Engineer: The target is a zinc finger CGNR domain-containing protein from Actinomycetes.

Target sequence: MAVRAVELCVALLHEQPTVSSVTEVLRRHGEHGDLGLDDSDVAAMRAAAARLRDVLGAGDAGAAAGLLNGLLSEAGRPPRLTSHRGTTSWHLHVDSGDDASWGEWFLASSAMALAVLVADHQRVPGGLCASAGCGRPYLDLGGGSPRRYCSARCATRERVAAHRSRTPR

Starting nanobody: QVQLQESGGGLVQAGGSLRLSCAASGSSISIYDMGWYRQAPGKEREFVAAISSVGITSYRDSVKGRFTISRDNAKNTVYLQMNSLKPEDTAVYYCAAWSYGKTGDTVYWGQGTQVTVSS

This is the structural model for those sequences.
């Protein structure tokens, strides 16, 4: 859930989103058939993505929690525990009704996934890329050095830029 | 569509260990929650362990402390380390991959690998 949320945020905010490109991301994350996305869905999802990106850019867990509480309240869809009739472990899930829009579903499901990570790890579960001109959101799930960059490419670019500023060509 | 292939099953004495592997192809496991189920003869398939796409794990109570699920997204593989095996652990073990979407949930199953624990 959280990986999908971040990939959609990047596609919607840091790449030129189209119905086709957003549909492709959703299908890569397991959506099937004709999804019926239109331009208004992409616009609503992009607005939701901007708010989700602000959570990942929060300064601490308290700020992230405040933003997430606002998103969860606005989404209006209570979470539930499910095992999908025993095919999975018991976990928290935010169901969409048939009347939920793609934007409403995206906001609710993604805010819940990030809220679970904040509750479990007691910190902001990621960040915004520190590479100049990038700002892409990323997840940081622990287990190593704190991340500052969305990718190795951005990290390498910043190391090269720092070297050149100390030793001009 | 992801395809799953289990390996590492076999015969082992009680108190022994096995490591099951689940190799995925056709899609990256990084986007899926992954898990292990088992089915003994004459019984329903039961949950064993799961690991989310972000590494959160859960276990059936009877295997907590003995089994460890892990994932290696770079190798596109999920593992089940099974320690302190008991005859009650005898079953066919299945790997599963699933996701939860707006249009529905999808589950993919492997073929299964036999684990037999002798007393």
């Amino acid at each position: 859930m959280a990986v999908r949320a971040v990939e959609l945020c990047v596609a919607l905010l840091h790449e030129q989103p189209t119905v086709s490109s957003v549909t492709e991301v959703l299908r890569r994350h397991g959506e099937h058939g004709d999804l019926g996305l239109d331009d208004s869905d992409v616009a609503a999802m992009r607005a939701a993505a901007a708010r989700l990106r602000d959570v990942l850019g929060a300064g601490d867990a308290g700020a992230a929690a405040g933003l997430l509480n606002g998103l969860l309240s606005e989404a209006g869809r209570p979470p539930r525990l499910t095992s999908h009739r025993g095919t999975t472990s018991w976990h928290l899930h935010v169901d969409s009704g048939d009347d939920a829009s793609w934007g409403e579903w995206f906001l609710a499901s993604s805010a819940m996934a990030l809220a679970v990570l904040v509750a479990d790890h007691q910190r902001v579960p990621g960040g915004l890329c520190a590479s100049a001109g990038c700002g892409r959101p990323y997840l940081d799930l622990g287990g190593g050095s704190p991340r500052r960059y969305c990718s190795a490419r951005c990290a390498t670019r910043e190391r090269v830029a720092a070297h050149r500023s100390r030793t001009p060509r | 569509q992801v395809q799953l292939q289990e390996s590492g099953g076999g015969l082992v004495q009680a108190g022994g260990s096995l490591r099951l592997s689940c190799a995925a192809s056709g899609s990256s496991i990084s986007i899926y929650d992954m898990g292990w189920y088992r089915q003994a003869p004459g019984k329903e398939r039961e949950f064993v362990a799961a690991i989310s796409s972000v590494g959160i794990t859960s276990y059936r109570d009877s295997v907590k402390g003995r089994f460890t699920i892990s994932r290696d997204n770079a190798k596109n593989t999920v593992y089940l380390q099974m320690n302190s095996l008991k005859p009650e652990d005898t079953a066919v073990y299945y790997c599963a991959a699933w996701s939860y979407g707006k249009t529905g949930d999808t589950v993919y199953w492997g073929q299964g690998t036999q684990v037999t624990v002798s007393s």

Analyst: All structures and binding changes here are computed predictions, unconfirmed by measurement.

Engineer: Numbering each chain sequentially, what is the expected effect of S53->D, in the binder's CDR2?

Analyst: It is expected to enhance binding, and it carries forward. The starting nanobody has no reliable pose, whereas D53 hydrogen-bonds to the backbone of target M1, A2 and V3 and rests against V3. A carboxylate probably suits this spot because the start of a helix exposes backbone NH groups.

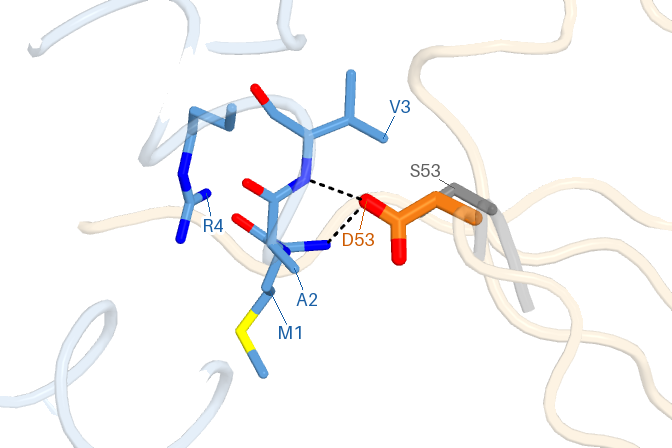
S53->D beside target M1, A2, V3 and R4, with the old side chain gray, the new one orange and target residues blue. The close-ups each come from a single predicted structure, whose polar contacts are dashed; the text follows the consensus of the predictions, so the two can differ.

Engineer: Does S99->E, in CDR3, improve or worsen binding?

Analyst: It is predicted to worsen it, so S99 stays. Serine only grazes target H29 and G30, while glutamate presses against G30. Binder Y37 gains a hydrogen bond, but CDR2 and nearby S58 lose contacts with target L117, D120 and S89, suggesting that the longer side chain shifts the nanobody.

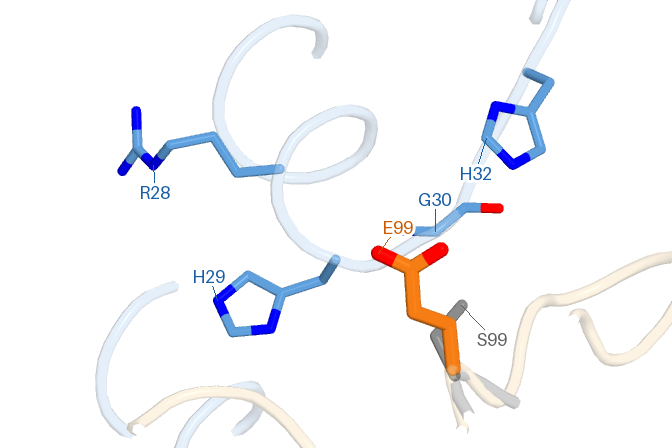
S99->E with target R28, H29, G30 and H32.

Engineer: Can D33->L, in CDR1, be regarded as beneficial?

Analyst: No, it is predicted to be strongly detrimental, and D33 stays. Aspartate has no consistent contact with the target, yet with leucine the nanobody cannot be placed reliably. The contacts do not explain this.

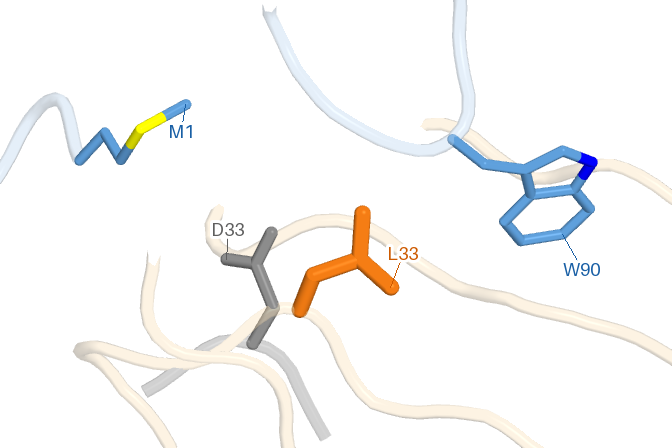
D33->L with target M1 and W90.

Engineer: Do V54->S in CDR2 and D105->I in CDR3 together favor binding or disfavor it?

Analyst: Neither, the prediction suggests, so neither is kept. Serine lies against target L117 and L141 just as valine does. Isoleucine settles on target H84, where aspartate only brushes H84 and H93. Binder Y100 gains a hydrogen bond to target H91 while binder S58 loses one to target S89, so the changes may offset each other.

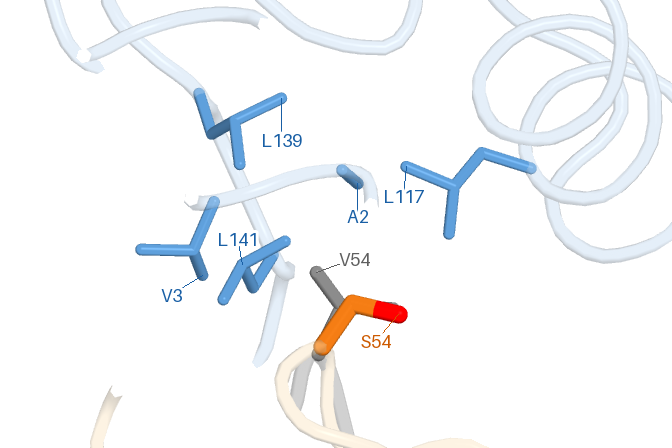
V54->S with target A2, V3, L117, L139 and L141.

Engineer: What effect is expected from I31->S, in CDR1?

Analyst: It is expected to enhance binding, making this the best design so far. Isoleucine simply leans on target H29. Serine keeps that contact, adds a hydrogen bond to H29 and also meets target V3, so a small polar residue seems to fit more closely. In CDR3, K102 gains hydrogen bonds to the backbone of target G97.

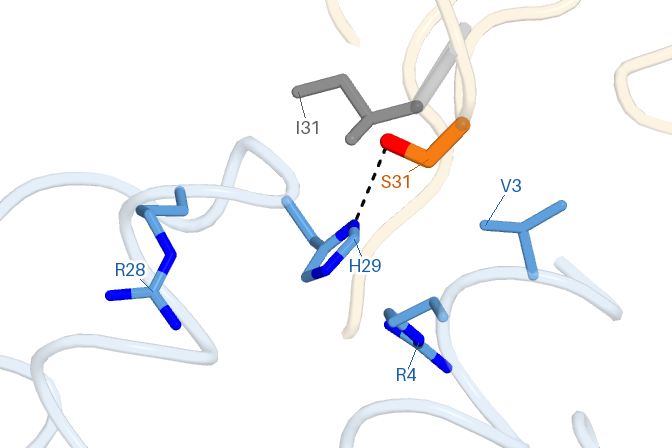
I31->S with target V3, R4, R28 and H29.

Engineer: Does pairing S99->L with K102->Y, both in CDR3, improve or worsen binding?

Analyst: It greatly worsens predicted binding, and both swaps are dropped. S99 hydrogen-bonds to the backbone of target H29, while K102 bonds to target E31, G97 and A100 and lies against target W102 and W105. With both replaced, no dependable pose emerges. Added bulk may be responsible, but this design cannot separate the swaps.

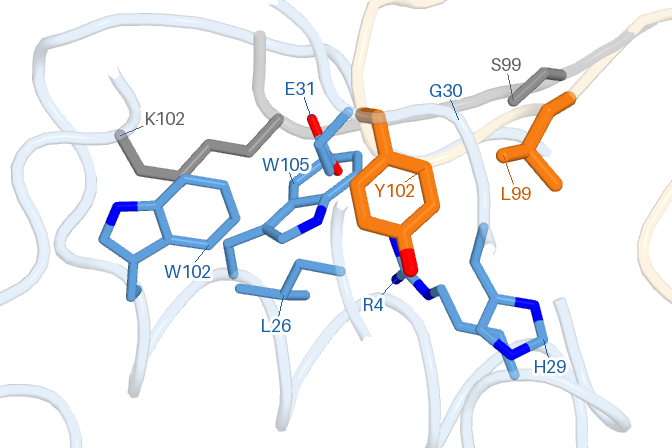
S99->L and K102->Y laid onto the earlier design's pose, with target H29, G30, E31, W102 and W105.

Engineer: Is K102->H on its own beneficial for engaging the target?

Analyst: No, it is modelled as detrimental, so lysine stays. Histidine still reaches target E31, A100 and both tryptophans, but trades the G97 bonds for one to S96. Binder S99 and T103 also lose their bonds to the target backbone. Lysine's long, flexible chain probably lies across the tryptophans while bringing its amine to backbone carbonyls more easily.

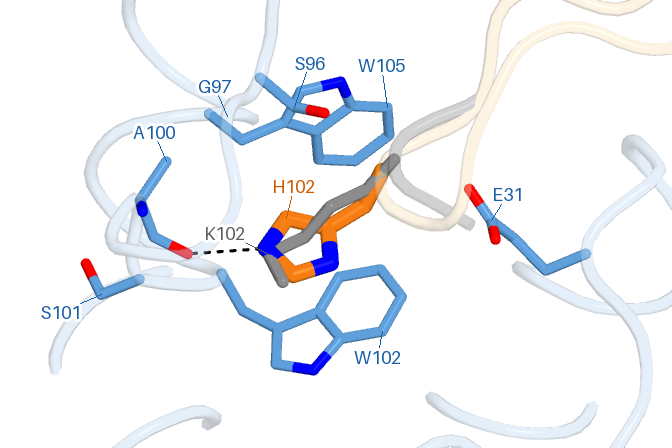
K102->H with target E31, S96, G97, A100, W102 and W105.

Engineer: Does S31->F, in CDR1, favor binding or disfavor it?

Analyst: It is predicted to disfavor it heavily, and serine remains. In place of serine's fit against target V3 and H29, there is no trustworthy pose. The ring cannot supply the hydroxyl's hydrogen bond and is probably too large for the space.

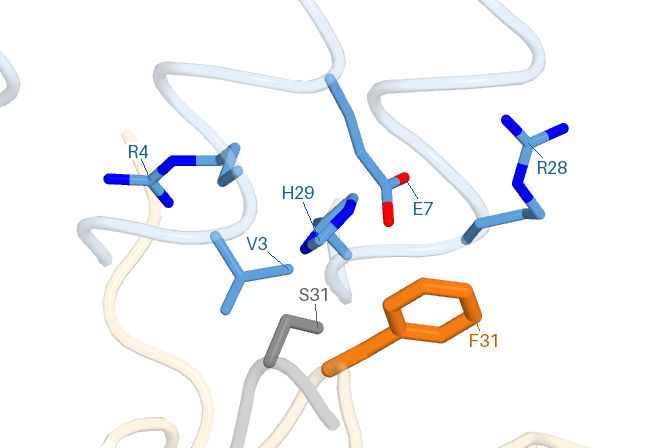
S31->F with target V3, R4, E7, R28 and H29.

Engineer: What is the expected effect of T103->S, in CDR3?

Analyst: It is expected to diminish binding, so T103 stays. Serine preserves the hydrogen bonds to target E31 and H32 but loses the contact with target W102, and neighboring binder K102 loses its bonds to target G97. Threonine's methyl group probably steadies the loop against the tryptophan.

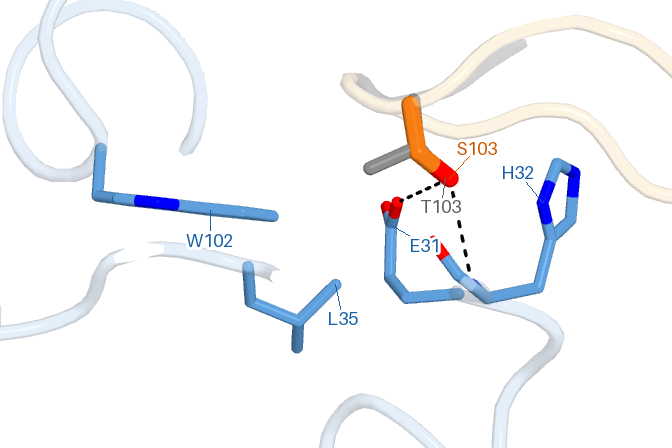
T103->S with target E31, H32, L35 and W102.

Engineer: Do Y32->F in CDR1 and W98->E in CDR3 together improve or worsen binding?

Analyst: They improve predicted binding, and both carry forward. W98 lies against target H84, T87 and T88. Glutamate keeps the T88 contact and hydrogen-bonds to both the backbone and side chain of target S89, whose backbone binder Y37 now engages too. F32 skims target R28, H29 and G30, where tyrosine makes no lasting contact. An acceptor plausibly suits the polar S89 loop, though neither swap can be credited alone.

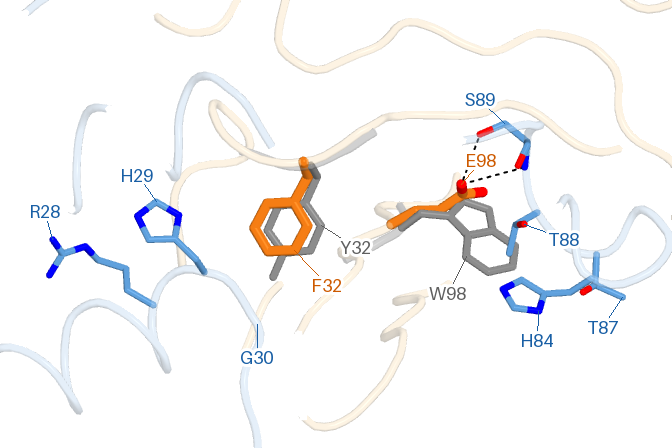
W98->E and Y32->F with target R28, H29, G30, H84, T87, T88 and S89.

Engineer: Can I56->R, in CDR2, be regarded as beneficial?

Analyst: Yes, it is predicted to be beneficial, giving the best design so far. Isoleucine hardly reaches target V116 and D120. Arginine, longer and positively charged, forms a salt bridge with D120 on a target helix.

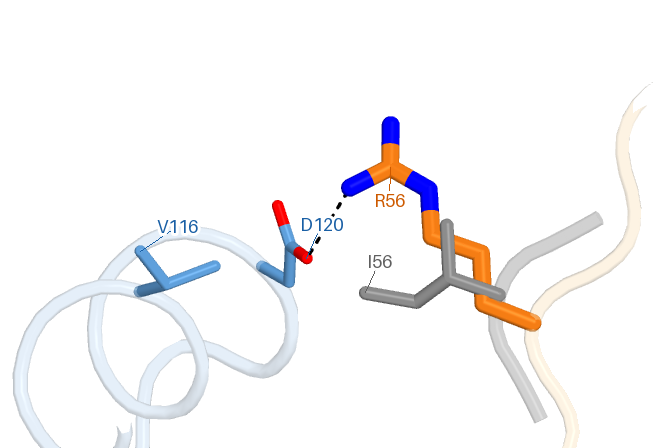
I56->R with target V116 and D120.

Engineer: Does R56->S at that same position favor binding or disfavor it?

Analyst: Neither, it seems from the prediction, and arginine stays. Serine gives up the salt bridge to target D120 and makes no stable contact in return. The bridge alone therefore does not explain arginine's advantage over isoleucine. This position may simply prefer a polar residue to a greasy one.

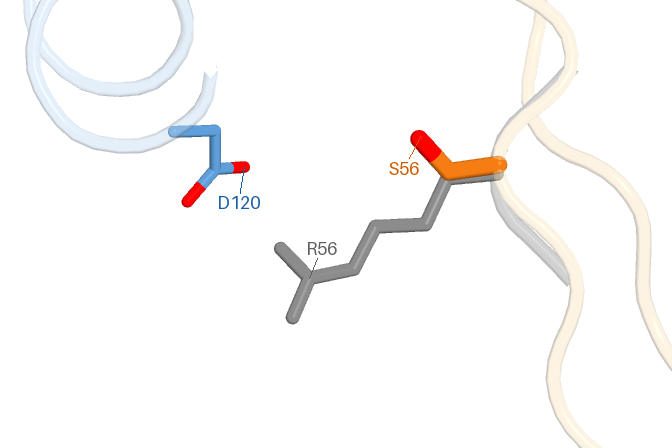
R56->S with target D120.

Engineer: What should be expected from S31->T in CDR1 combined with S99->V in CDR3?

Analyst: The pair is expected to diminish binding sharply, so both serines stay. T31 still touches target H29 but loses the hydrogen bond to it and the contacts with target V3 and R4. V99 sits against target G30 and lacks serine's bond to the H29 backbone. Binder V54 and T106 lose contacts as well. Branched side chains may crowd this region, though each swap's share is unknown.

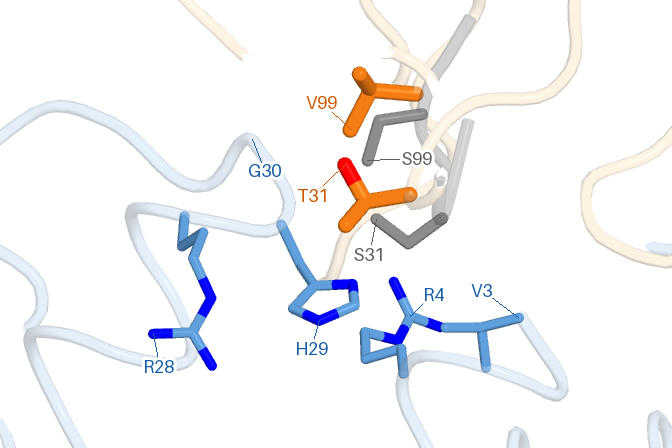
S31->T and S99->V with target V3, R4, R28, H29 and G30.

Engineer: Does S31->L alone improve or worsen binding?

Analyst: It is computed to worsen it greatly, and is not kept. Leucine lies against target R28 and H29, without serine's hydrogen bond or its contacts with target V3 and R4. Together with isoleucine and phenylalanine, this points to a tight site that prefers a small hydrogen-bonding residue.

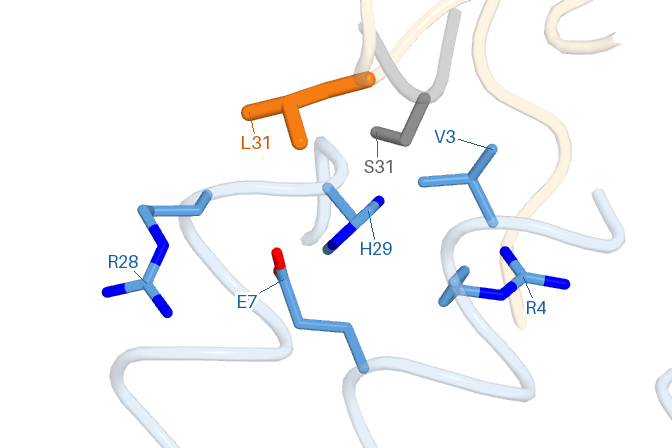
S31->L with target V3, R4, E7, R28 and H29.

Engineer: Is S30->Y, next door in CDR1, beneficial for engagement?

Analyst: No, it is predicted to be inconsequential, so S30 stays. Serine only glances off target V3 and E7. Tyrosine rests on both and on target H29, and hydrogen-bonds to E7, but binder S31 loses its contact with target R4. There appears to be room for a ring, though its added contacts bring no clear gain.

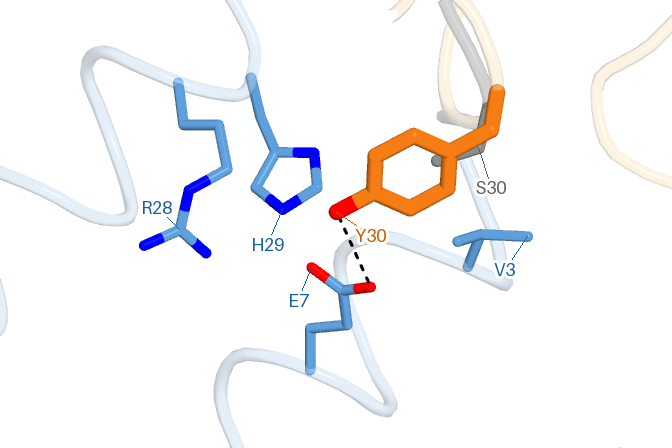
S30->Y with target V3, E7, R28 and H29.

Engineer: Do S30->F in CDR1 and G101->W in CDR3 together favor binding or disfavor it?

Analyst: They strongly disfavor it in the prediction, and neither is kept. F30 meets target V3, E7 and H29, much as tyrosine does. G101 sits lightly among target R4, E31, H93 and W105, whereas tryptophan presses on target G30 and E31. Binder S31 loses its contacts with target V3 and R4, and binder S99 its bond to H29. Since position 30 tolerates tyrosine, tryptophan is the likelier cause, though it is not tested alone.

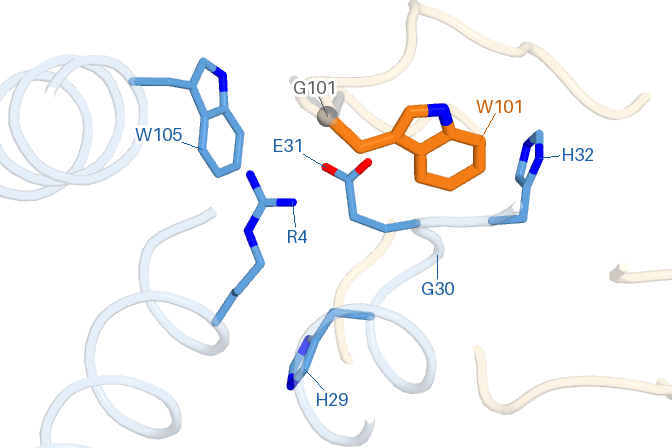
G101->W with target R4, H29, G30, E31, H32 and W105.

Engineer: What is the expected effect of S99->Y, in CDR3?

Analyst: It is expected to diminish binding greatly, so serine stays. Tyrosine hydrogen-bonds to target R4 and E31 and lies along target H29, G30 and E31, but serine's bond to the H29 backbone is gone. Binder S31 also loses touch with target V3 and R4, and binder T106 loses its bond to target G30. The ring seems to make its contacts by displacing other parts of the binder.

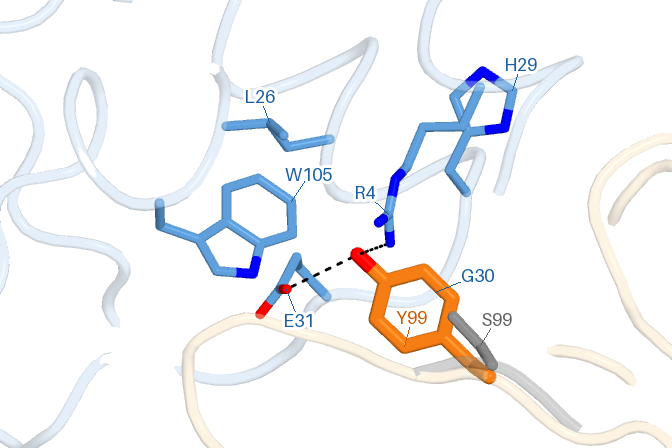
S99->Y with target R4, L26, H29, G30, E31 and W105.

Engineer: Which design is best overall?

Analyst: The one carrying I31->S, Y32->F, S53->D, I56->R and W98->E. It is predicted to bind far better than the start, with a confidently modelled interface.

Final sequence: QVQLQESGGGLVQAGGSLRLSCAASGSSISSFDMGWYRQAPGKEREFVAAISDVGRTSYRDSVKGRFTISRDNAKNTVYLQMNSLKPEDTAVYYCAAESYGKTGDTVYWGQGTQVTVSS

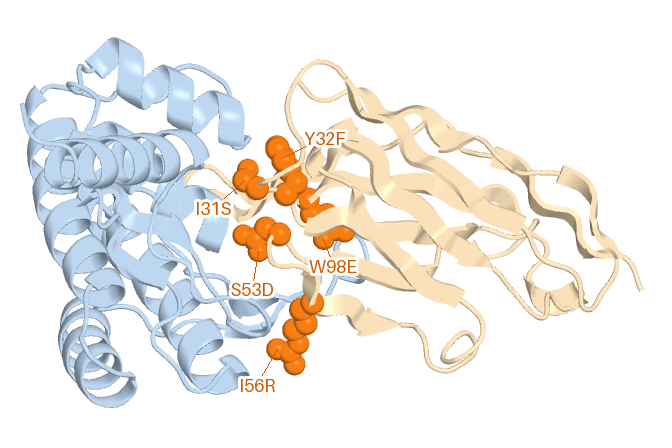
The whole final complex, with the target pale blue, the binder pale orange and side chains that differ from the start as orange spheres.

Engineer: What does this target want from a binder?

Analyst: The predictions favor aspartate at binder position 53, facing the backbone of the target's N-terminus, and small serines at 31 and 99, both hydrogen-bonded to target H29. In CDR3 they favor lysine at 102 and threonine at 103, which combine bonds to target E31 with packing against target W102. Glutamate at 98, facing target S89, is favored together with phenylalanine at 32.

Binder position 56 appears to prefer a polar residue, with arginine and serine about equal, and position 30 accepts serine or tyrosine. Binder Y37, V54, Y100, D105, T106 and Y108 complete the modelled interface, though no single swap tests them.

The predictions argue against larger residues at binder positions 31 and 99, histidine at 102, serine at 103, leucine in place of D33 and, less certainly, bulk at G101. Around target H29 to E31, they favor keeping the close-fitting hydrogen bonds over adding contacts with a bigger side chain.